A helical minibinder against NrdI, residue by residue

Target sequence: MEKIDLLYDSMTGNVKRFANKFTEFSFNTKPIKSISKIENEFILLTYTTGIAQIPPTTKEFLETHKSLLPEMCLGVVSSGNRNWGDNFAASGDKIEAEYHIRLLHKIEMAGSKKDVDIITQKVNIICSNNPFHKFNEPSTNMFPRKIDTILS

Starting binder sequence: PPSPLERLLRALKAGRLEEALARMSDEELEAVEAELVNIVPGSKVGEVTISKDEQRILLRHVRATRARR

Folding the sequences together gives this model.
């Protein structure tokens, strides 16, 4: 059964609290420090440190698993503080530029349920837009999706 | 002449990826995987553009094919 991991990096607890707002069904939430191997597709939740910097722990994770990111990482969500203006949650922009990881969403601090809904919708679109459906137009409008891609 | 990666990408766009994978040698699959890992989404492979989603799907299938051999 396919499952999407929700991997988080948190310093002050904000990102951990946000990760824990995903109480519904298909996400398997884990801290990045618990991950020795990437076995499932995942979303990365991280924070911003210093002036628009990627946290060192997040950067170490990305470098360690670099060859798997294009296949396994569906996107990144970055947290920040709007007091930083143009640098708000900019670790996500830097991750996107350096690792070519899709920046899905930015949140402020621990985020909200609306942020959870937006991210969940984007993930569903990525999974429901199965590239096979768009490019392997078989006998049906609905590419033969396995039930496990809907809610695992 | 189109590279192995361009052939796979065109095959994916045409719905014939599994046929194209079956015809690839182990050496071609290894080279394609290395190329796919480093490619920038949105760039050109020969005359066609590779999307982020296409990169992900090609890597998944190339890796699965190599694992079965």
């Amino acid at each position: 059964m396919e499952k999407i991991d929700l991997l988080y990096d948190s310093m002050t607890g904000n990102v951990k609290r946000f990760a824990n707002k995903f109480t519904e069904f298909s996400f398997n939430t884990k801290p990045i420090k618990s991950i020795s191997k990437i076995e499932n597709e995942f979303i990365l939740l991280t924070y911003t440190t210093g002036i628009a910097q990627i946290p060192p722990t997040t950067k170490e994770f990305l470098e360690t698993h670099k060859s798997l990111l294009p296949e396994m990482c569906l996107g990144v969500v970055s947290s920040g503080n709007r007091n930083w203006g143009d640098n708000f949650a900019a670790s996500g922009d830097k991750i996107e530029a350096e690792y070519h990881i899709r920046l899905l969403h930015k949140i402020e601090m621990a985020g909200s349920k609306k942020d959870v809904d937006i991210i969940t919708q984007k993930v569903n679109i990525i999974c429901s837009n199965n590239p096979f459906h768009k490019f392997n137009e078989p006998s049906t409008n609905m590419f033969p999706r396995k039930i496990d891609t809907i809610l695992s | 002449p189109p590279s192995p990666l361009e052939r796979l990408l065109r095959a994916l766009k045409a719905g014939r990826l599994e046929e194209a994978l079956a015809r690839m040698s182990d050496e071609e699959l290894e080279a394609v995987e290395a190329e796919l890992v480093n490619i920038v989404p949105g760039s050109k492979v020969g005359e066609v553009t590779i999307s982020k989603d296409e990169q992900r799907i090609l890597l998944r299938h190339v890796r699965a094919t190599r694992a079965r051999r």

The target is the ribonucleotide reduction protein NrdI from the Bacillus cereus group, and the binder is a 69-residue miniprotein. All structures and binding outcomes here are computed, and none is measured.

The site combines charged and nonpolar surfaces. The binder's fourth helix lies against the target's Pro70 and Glu71 and forms salt bridges with Glu41, Glu71 and Arg102. The binder's third helix meets the target's Ser67, a binder loop rests on His100, and the first, second and fourth helices all reach Phe132, in a target loop. Each step makes one change to the baseline, the best design up to that point, and a change is kept only if it improves on that design.

The first step, R56I, is predicted to bind far worse than the baseline. The binder's Arg56, on the fourth helix, forms a salt bridge with the target's Glu41 and lies against Glu71 and Leu74. With isoleucine, the binder cannot be placed reliably. A short, branched hydrocarbon probably lacks both the reach and the charge that this acidic patch calls for.

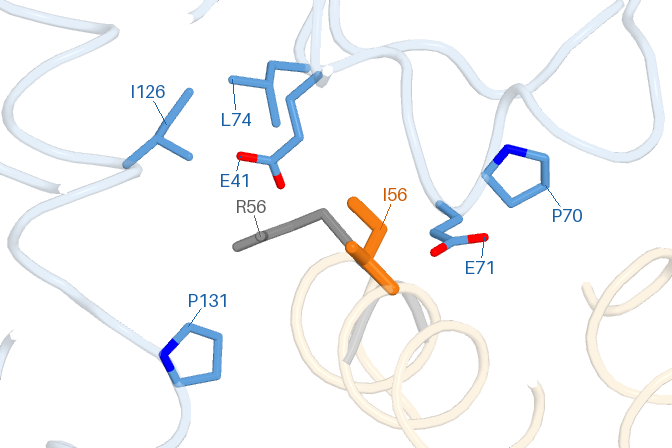
R56I near the target's Glu41, Glu71 and Leu74, with the old side chain gray, the new one orange and target residues blue. Each close-up shows one of several predicted models, with close polar atoms joined by dashes; the text goes by what most predictions agree on, which may be fewer bonds.

V40A likely makes a looser binder. Val40 sits in the binder's loop and rests on the target's His100, while the alanine variant has no dependable bound structure. A lone methyl group may be too small to cover the histidine ring.

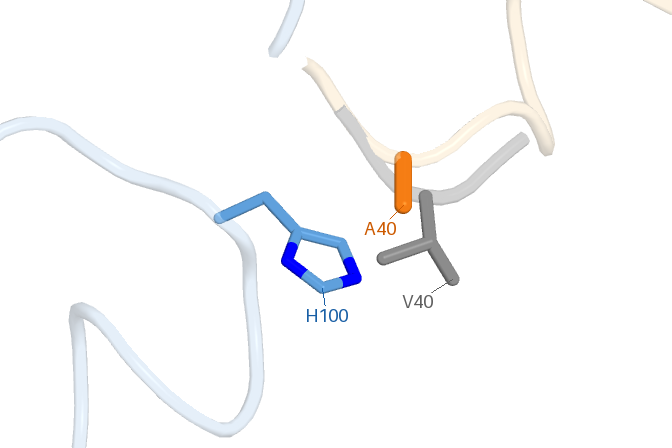
V40A beside the target's His100.

With Q55R, predicted affinity falls sharply. Gln55, on the binder's fourth helix, lies against the target's Pro70, and arginine leaves the binding mode uncertain. The longer, charged side chain may fit poorly where a neutral one meets the proline ring.

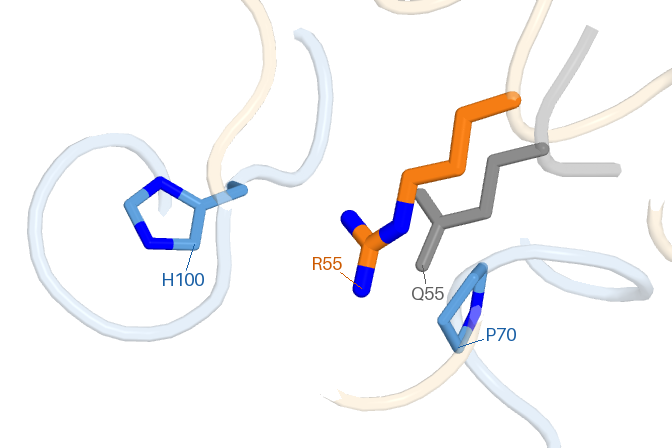
Q55R near the target's Pro70 and His100.

Against the same baseline, Q55F is also computed to bind far worse. Aromatic rings often stack well on proline, yet no credible complex emerges to replace the glutamine's contact with the target's Pro70. Arginine and phenylalanine differ in chemistry but are both larger than glutamine, which suggests limited room.

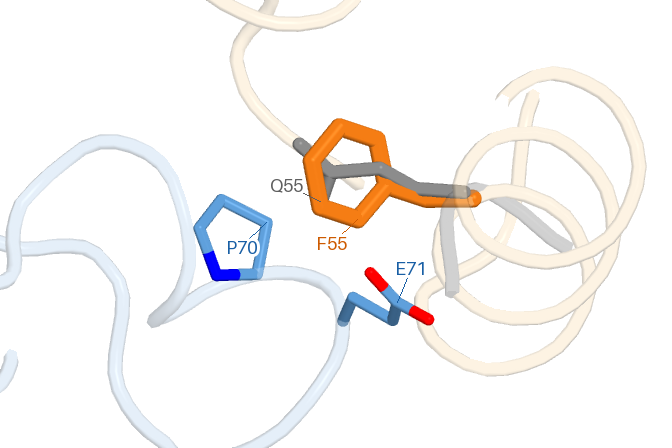
Q55F near the target's Pro70 and Glu71.

V40P is expected to loosen binding greatly. The valine's contact with the target's His100 gives way to an unresolved arrangement. Proline is close to valine in size, but it restricts the backbone and directly precedes the binder's Pro41, so it may distort the loop that presents both residues to the histidine.

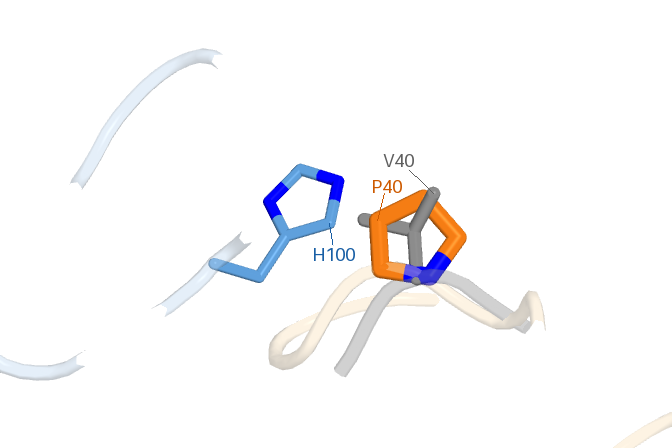
V40P beside the target's His100.

After E54Y, modelled affinity is much lower. The binder's Glu54, on the fourth helix, touches the target's Phe135. Tyrosine might seem a natural partner for that ring, but the variant has no well-defined position on the target, and the original contact does not explain so large a loss.

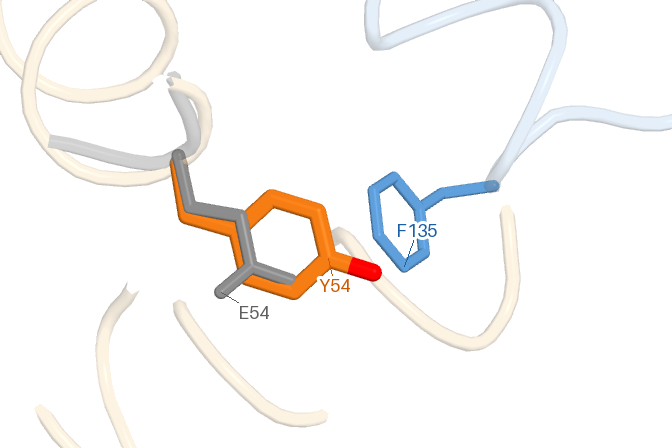
E54Y beside the target's Phe135.

Relative to the baseline, V37Q is predicted to bind far worse. Val37, on the binder's third helix, sits against the target's Ser67. Glutamine could in principle hydrogen-bond to serine, but no trustworthy structure results. A compact nonpolar group may suit this spot better than a long polar one.

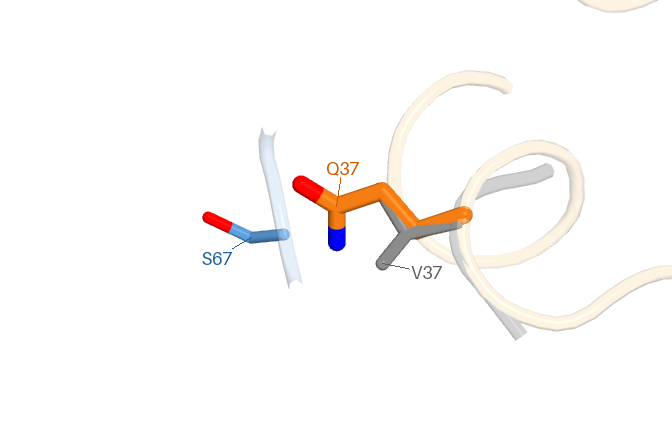
V37Q beside the target's Ser67.

R16Y likely weakens binding. Arg16, on the binder's second helix, has no lasting contact with the target. The tyrosine only grazes the target's Asn141 and Met142, while the binder shifts and its His61 leaves the target's Phe132. The marginal new contacts apparently do not repay the loss of an established one.

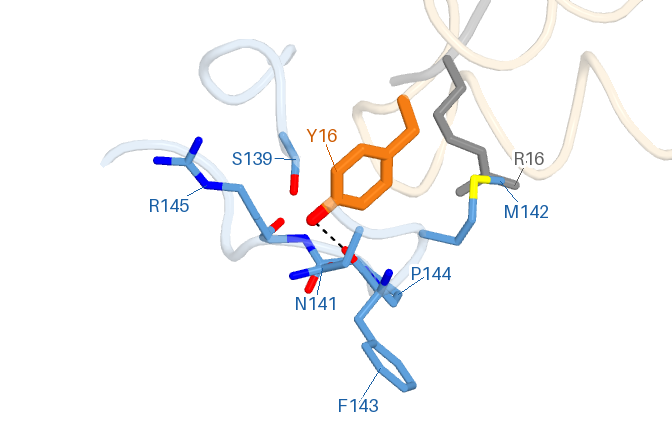
R16Y near the target's Asn141, Met142 and Phe143.

With K13V, computed affinity drops. Lys13, on the binder's first helix, makes no consistent contact. Valine meets the target's Gln121 and Lys122, but with the binder in a different orientation. The new contact therefore belongs to another, apparently less favorable way of binding, and cannot be counted as an addition to the existing interface.

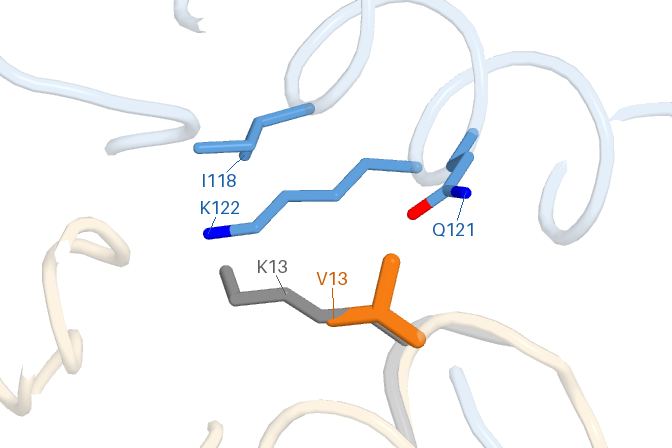
K13V near the target's Ile118, Gln121 and Lys122.

K52E is predicted to bind far worse than the baseline. Lys52, on the binder's fourth helix, donates a hydrogen bond to the backbone of the target's His100. With glutamate, the complex is poorly defined. A carboxylate cannot donate that bond, and its shorter stem offers little nonpolar surface in compensation.

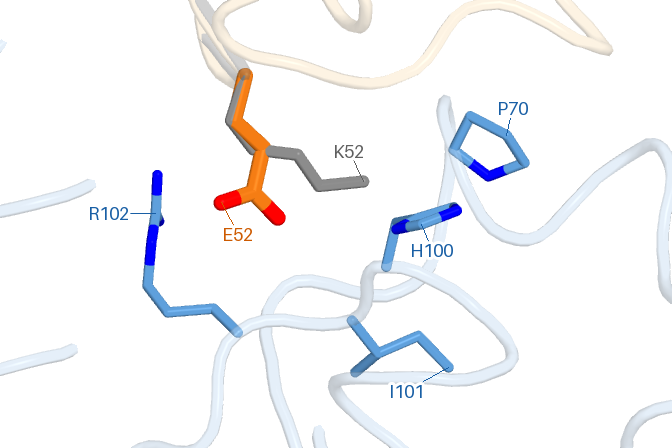
K52E near the target's His100, Ile101 and Arg102.

K52F likely makes a tighter binder. The lysine's hydrogen bond to the target's His100 is gone, and the phenyl ring lies against the target's Ile101 and Arg102. The binder shifts, and its Leu12 and Ile57 lose touch with the target's Phe132. Broad contact with the isoleucine and the long arginine side chain seems to outweigh these losses. K52F enters the baseline.

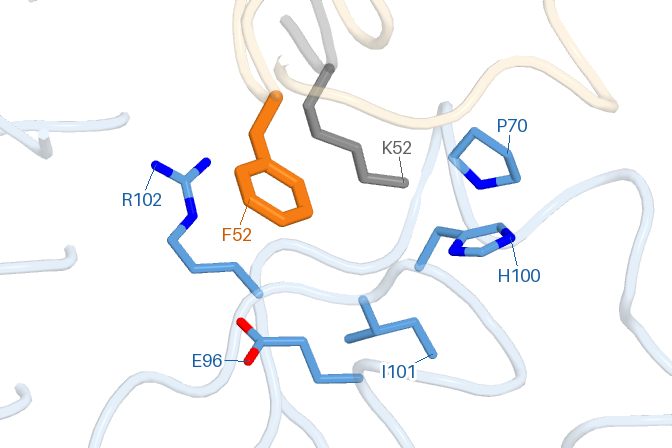
K52F near the target's His100, Ile101 and Arg102.

After I57V, predicted affinity is about the same. Ile57, on the binder's fourth helix, touches the target's Pro131, whereas valine, one carbon shorter, makes no persistent contact. That contact appears to contribute little in this design. The baseline keeps isoleucine.

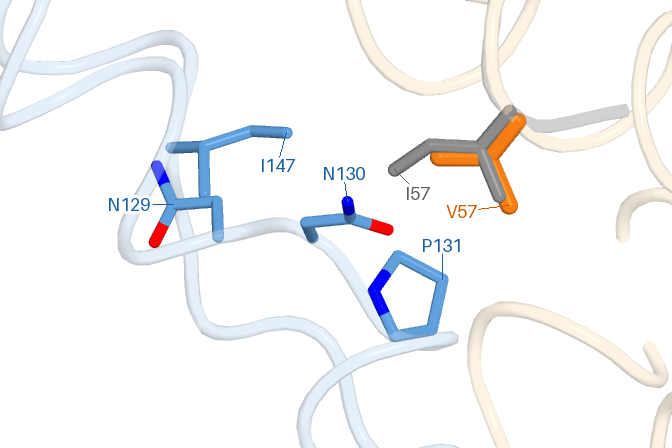
I57V near the target's Asn130 and Pro131.

Versus the baseline, F52A is computed to bind far worse. Removing the ring takes away the surface that meets the target's Ile101 and Arg102, and the binder no longer settles in a definite place. The gain from K52F thus seems to come from the ring itself and not from simply removing lysine. Alanine, like glutamate, supplies neither the ring's surface nor the lysine's hydrogen bond.

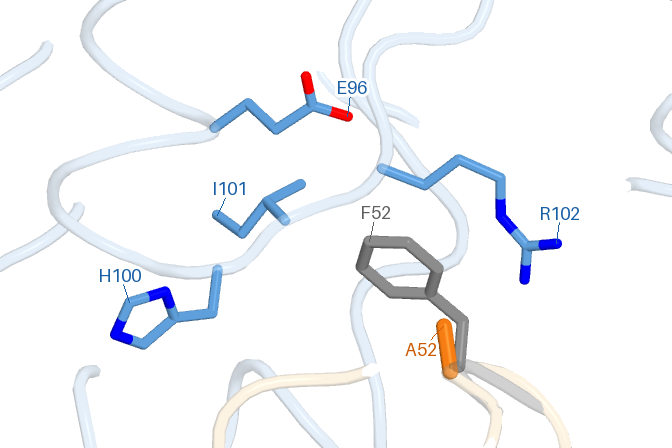
F52A near the target's His100, Ile101 and Arg102.

L17A is expected to tighten binding. Leu17, on the binder's second helix, touches the target's Phe132 in the starting design but no longer does so steadily in the baseline. Alanine makes that contact, and its neighbors join in: the binder's Leu12 reaches Pro131 and Phe132, and its Leu21 reaches Phe132. The smaller side chain probably lets the first two helices close around the target's ring. L17A joins K52F in the baseline.

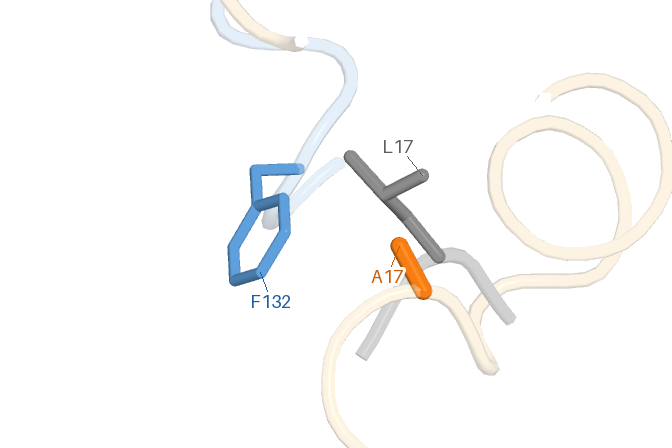
L17A beside the target's Phe132.

With D53I, modelled affinity falls steeply. Asp53, on the binder's fourth helix, forms a salt bridge with the target's Arg102 and a hydrogen bond with Asn129. Isoleucine can make neither, and the variant's placement is unreliable. The likely cost is leaving both polar groups facing a hydrocarbon.

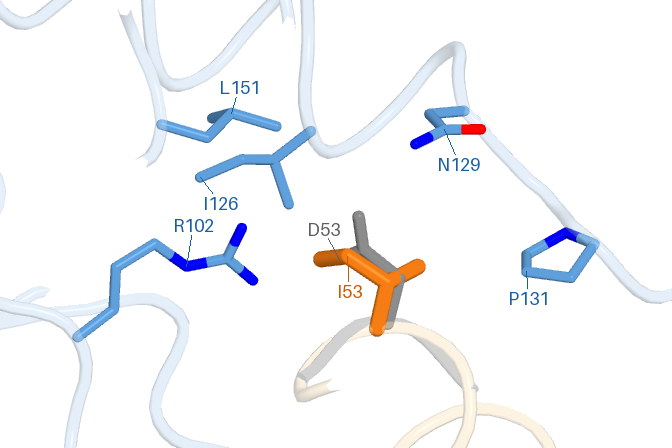
D53I near the target's Arg102 and Asn129.

V40K is predicted to bind about as well as the baseline. Lysine rests on the target's His100 as valine does, presumably through its hydrocarbon stem. Together with the alanine and proline results, this suggests that the position needs enough side chain to cover the ring and an undistorted backbone, but can tolerate a charged tip. Valine stays.

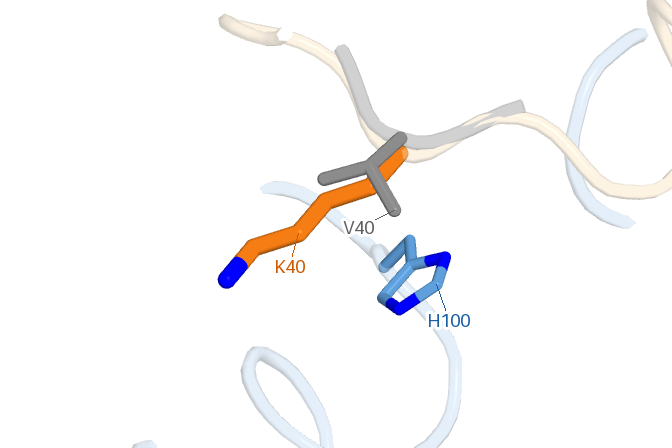
V40K beside the target's His100.

L21W likely makes a much looser binder. Leu21, on the binder's second helix, touches the target's Phe132, but tryptophan meets Phe143 instead and the binder shifts. The binder's Leu12 trades Pro131 and Phe132 for Ile147, its Ala17 moves from Phe132 to Phe143, and its Glu18 picks up Asn141. The indole appears too large for the cluster around Phe132, and the substitute contacts do not make up for disrupting it.

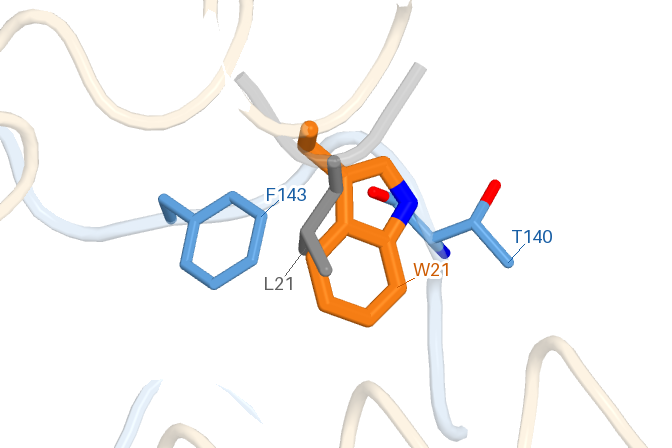
L21W near the target's Thr140 and Phe143.

After A17V, predicted affinity is lower. The binder's Ala17 touches the target's Phe132, while valine holds no regular contact. The binder's Glu18 and Leu21 also lose Phe132, and its Leu12 loses Pro131. Valine and leucine both fare worse than alanine here, consistent with a space that fits little more than a methyl group.

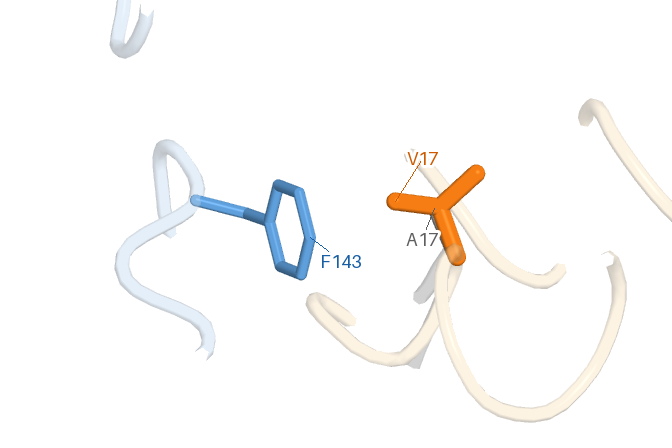
A17V with the target's Phe143.

Against the baseline, L12E is computed to bind far worse. Leu12, on the binder's first helix, lies against the target's Pro131 and Phe132, which glutamate only brushes. These nonpolar rings offer a carboxylate no partner, and the loss of leucine may also loosen the binder's own core.

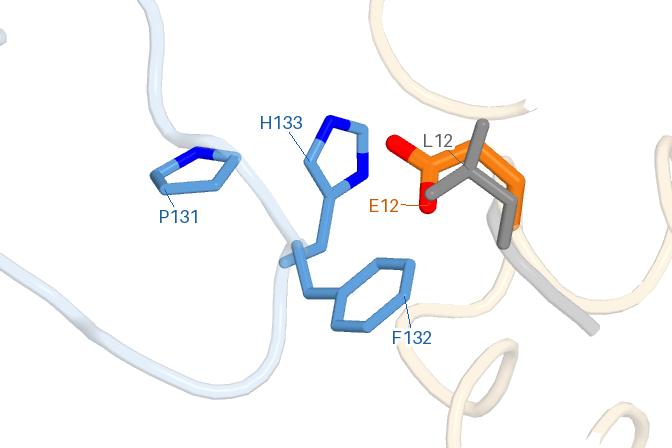
L12E near the target's Pro131 and Phe132.

The best design overall is K52F+L17A, which is predicted to bind far better than the starting design and has a confidently modelled interface.

Final binder sequence: PPSPLERLLRALKAGRAEEALARMSDEELEAVEAELVNIVPGSKVGEVTISFDEQRILLRHVRATRARR

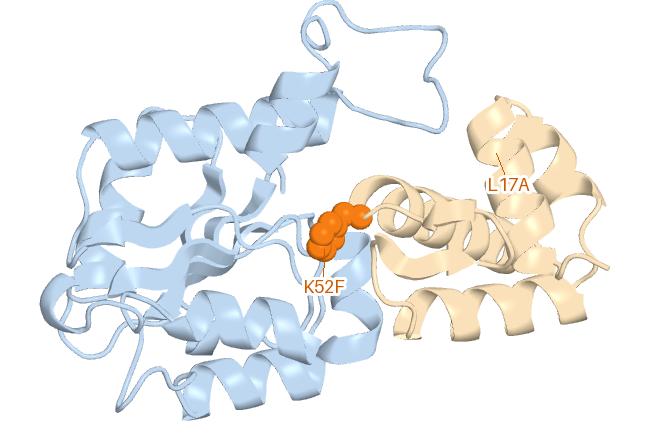
The final complex, with the target pale blue, the binder pale orange and the side chains changed from the start, Ala17 and Phe52, as orange spheres.

The predictions favor a binder whose fourth helix matches the target's charges. The binder's Arg56 and Arg60 pair with the target's Glu41, its Arg63 with Glu71, and its Asp53 with Arg102 and Asn129. Of these, positions 53 and 56 are tested, and isoleucine is strongly disfavored at both. Beside them, position 52 does best with an aromatic ring, which in the final model covers the target's His100, Ile101 and Arg102. Glutamate and alanine are to be avoided there.

Around the target's Pro131 and Phe132, the predictions favor a closely fitted, largely nonpolar cluster: leucine at binder positions 12 and 21 and a small alanine at 17, with Glu18, Ile57 and His61 alongside. Charge at 12 and extra bulk at 17 or 21 are disfavored, while position 57 tolerates valine.

Elsewhere, the predictions favor keeping the binder's Val37 against the target's Ser67, its Gln55 against Pro70, and its Glu54 in place of tyrosine. Position 40 accepts valine or lysine on the target's His100, but alanine and proline fare poorly. New contacts made outside the site, from positions 13 and 16, come with a displaced binder and weaker predicted binding.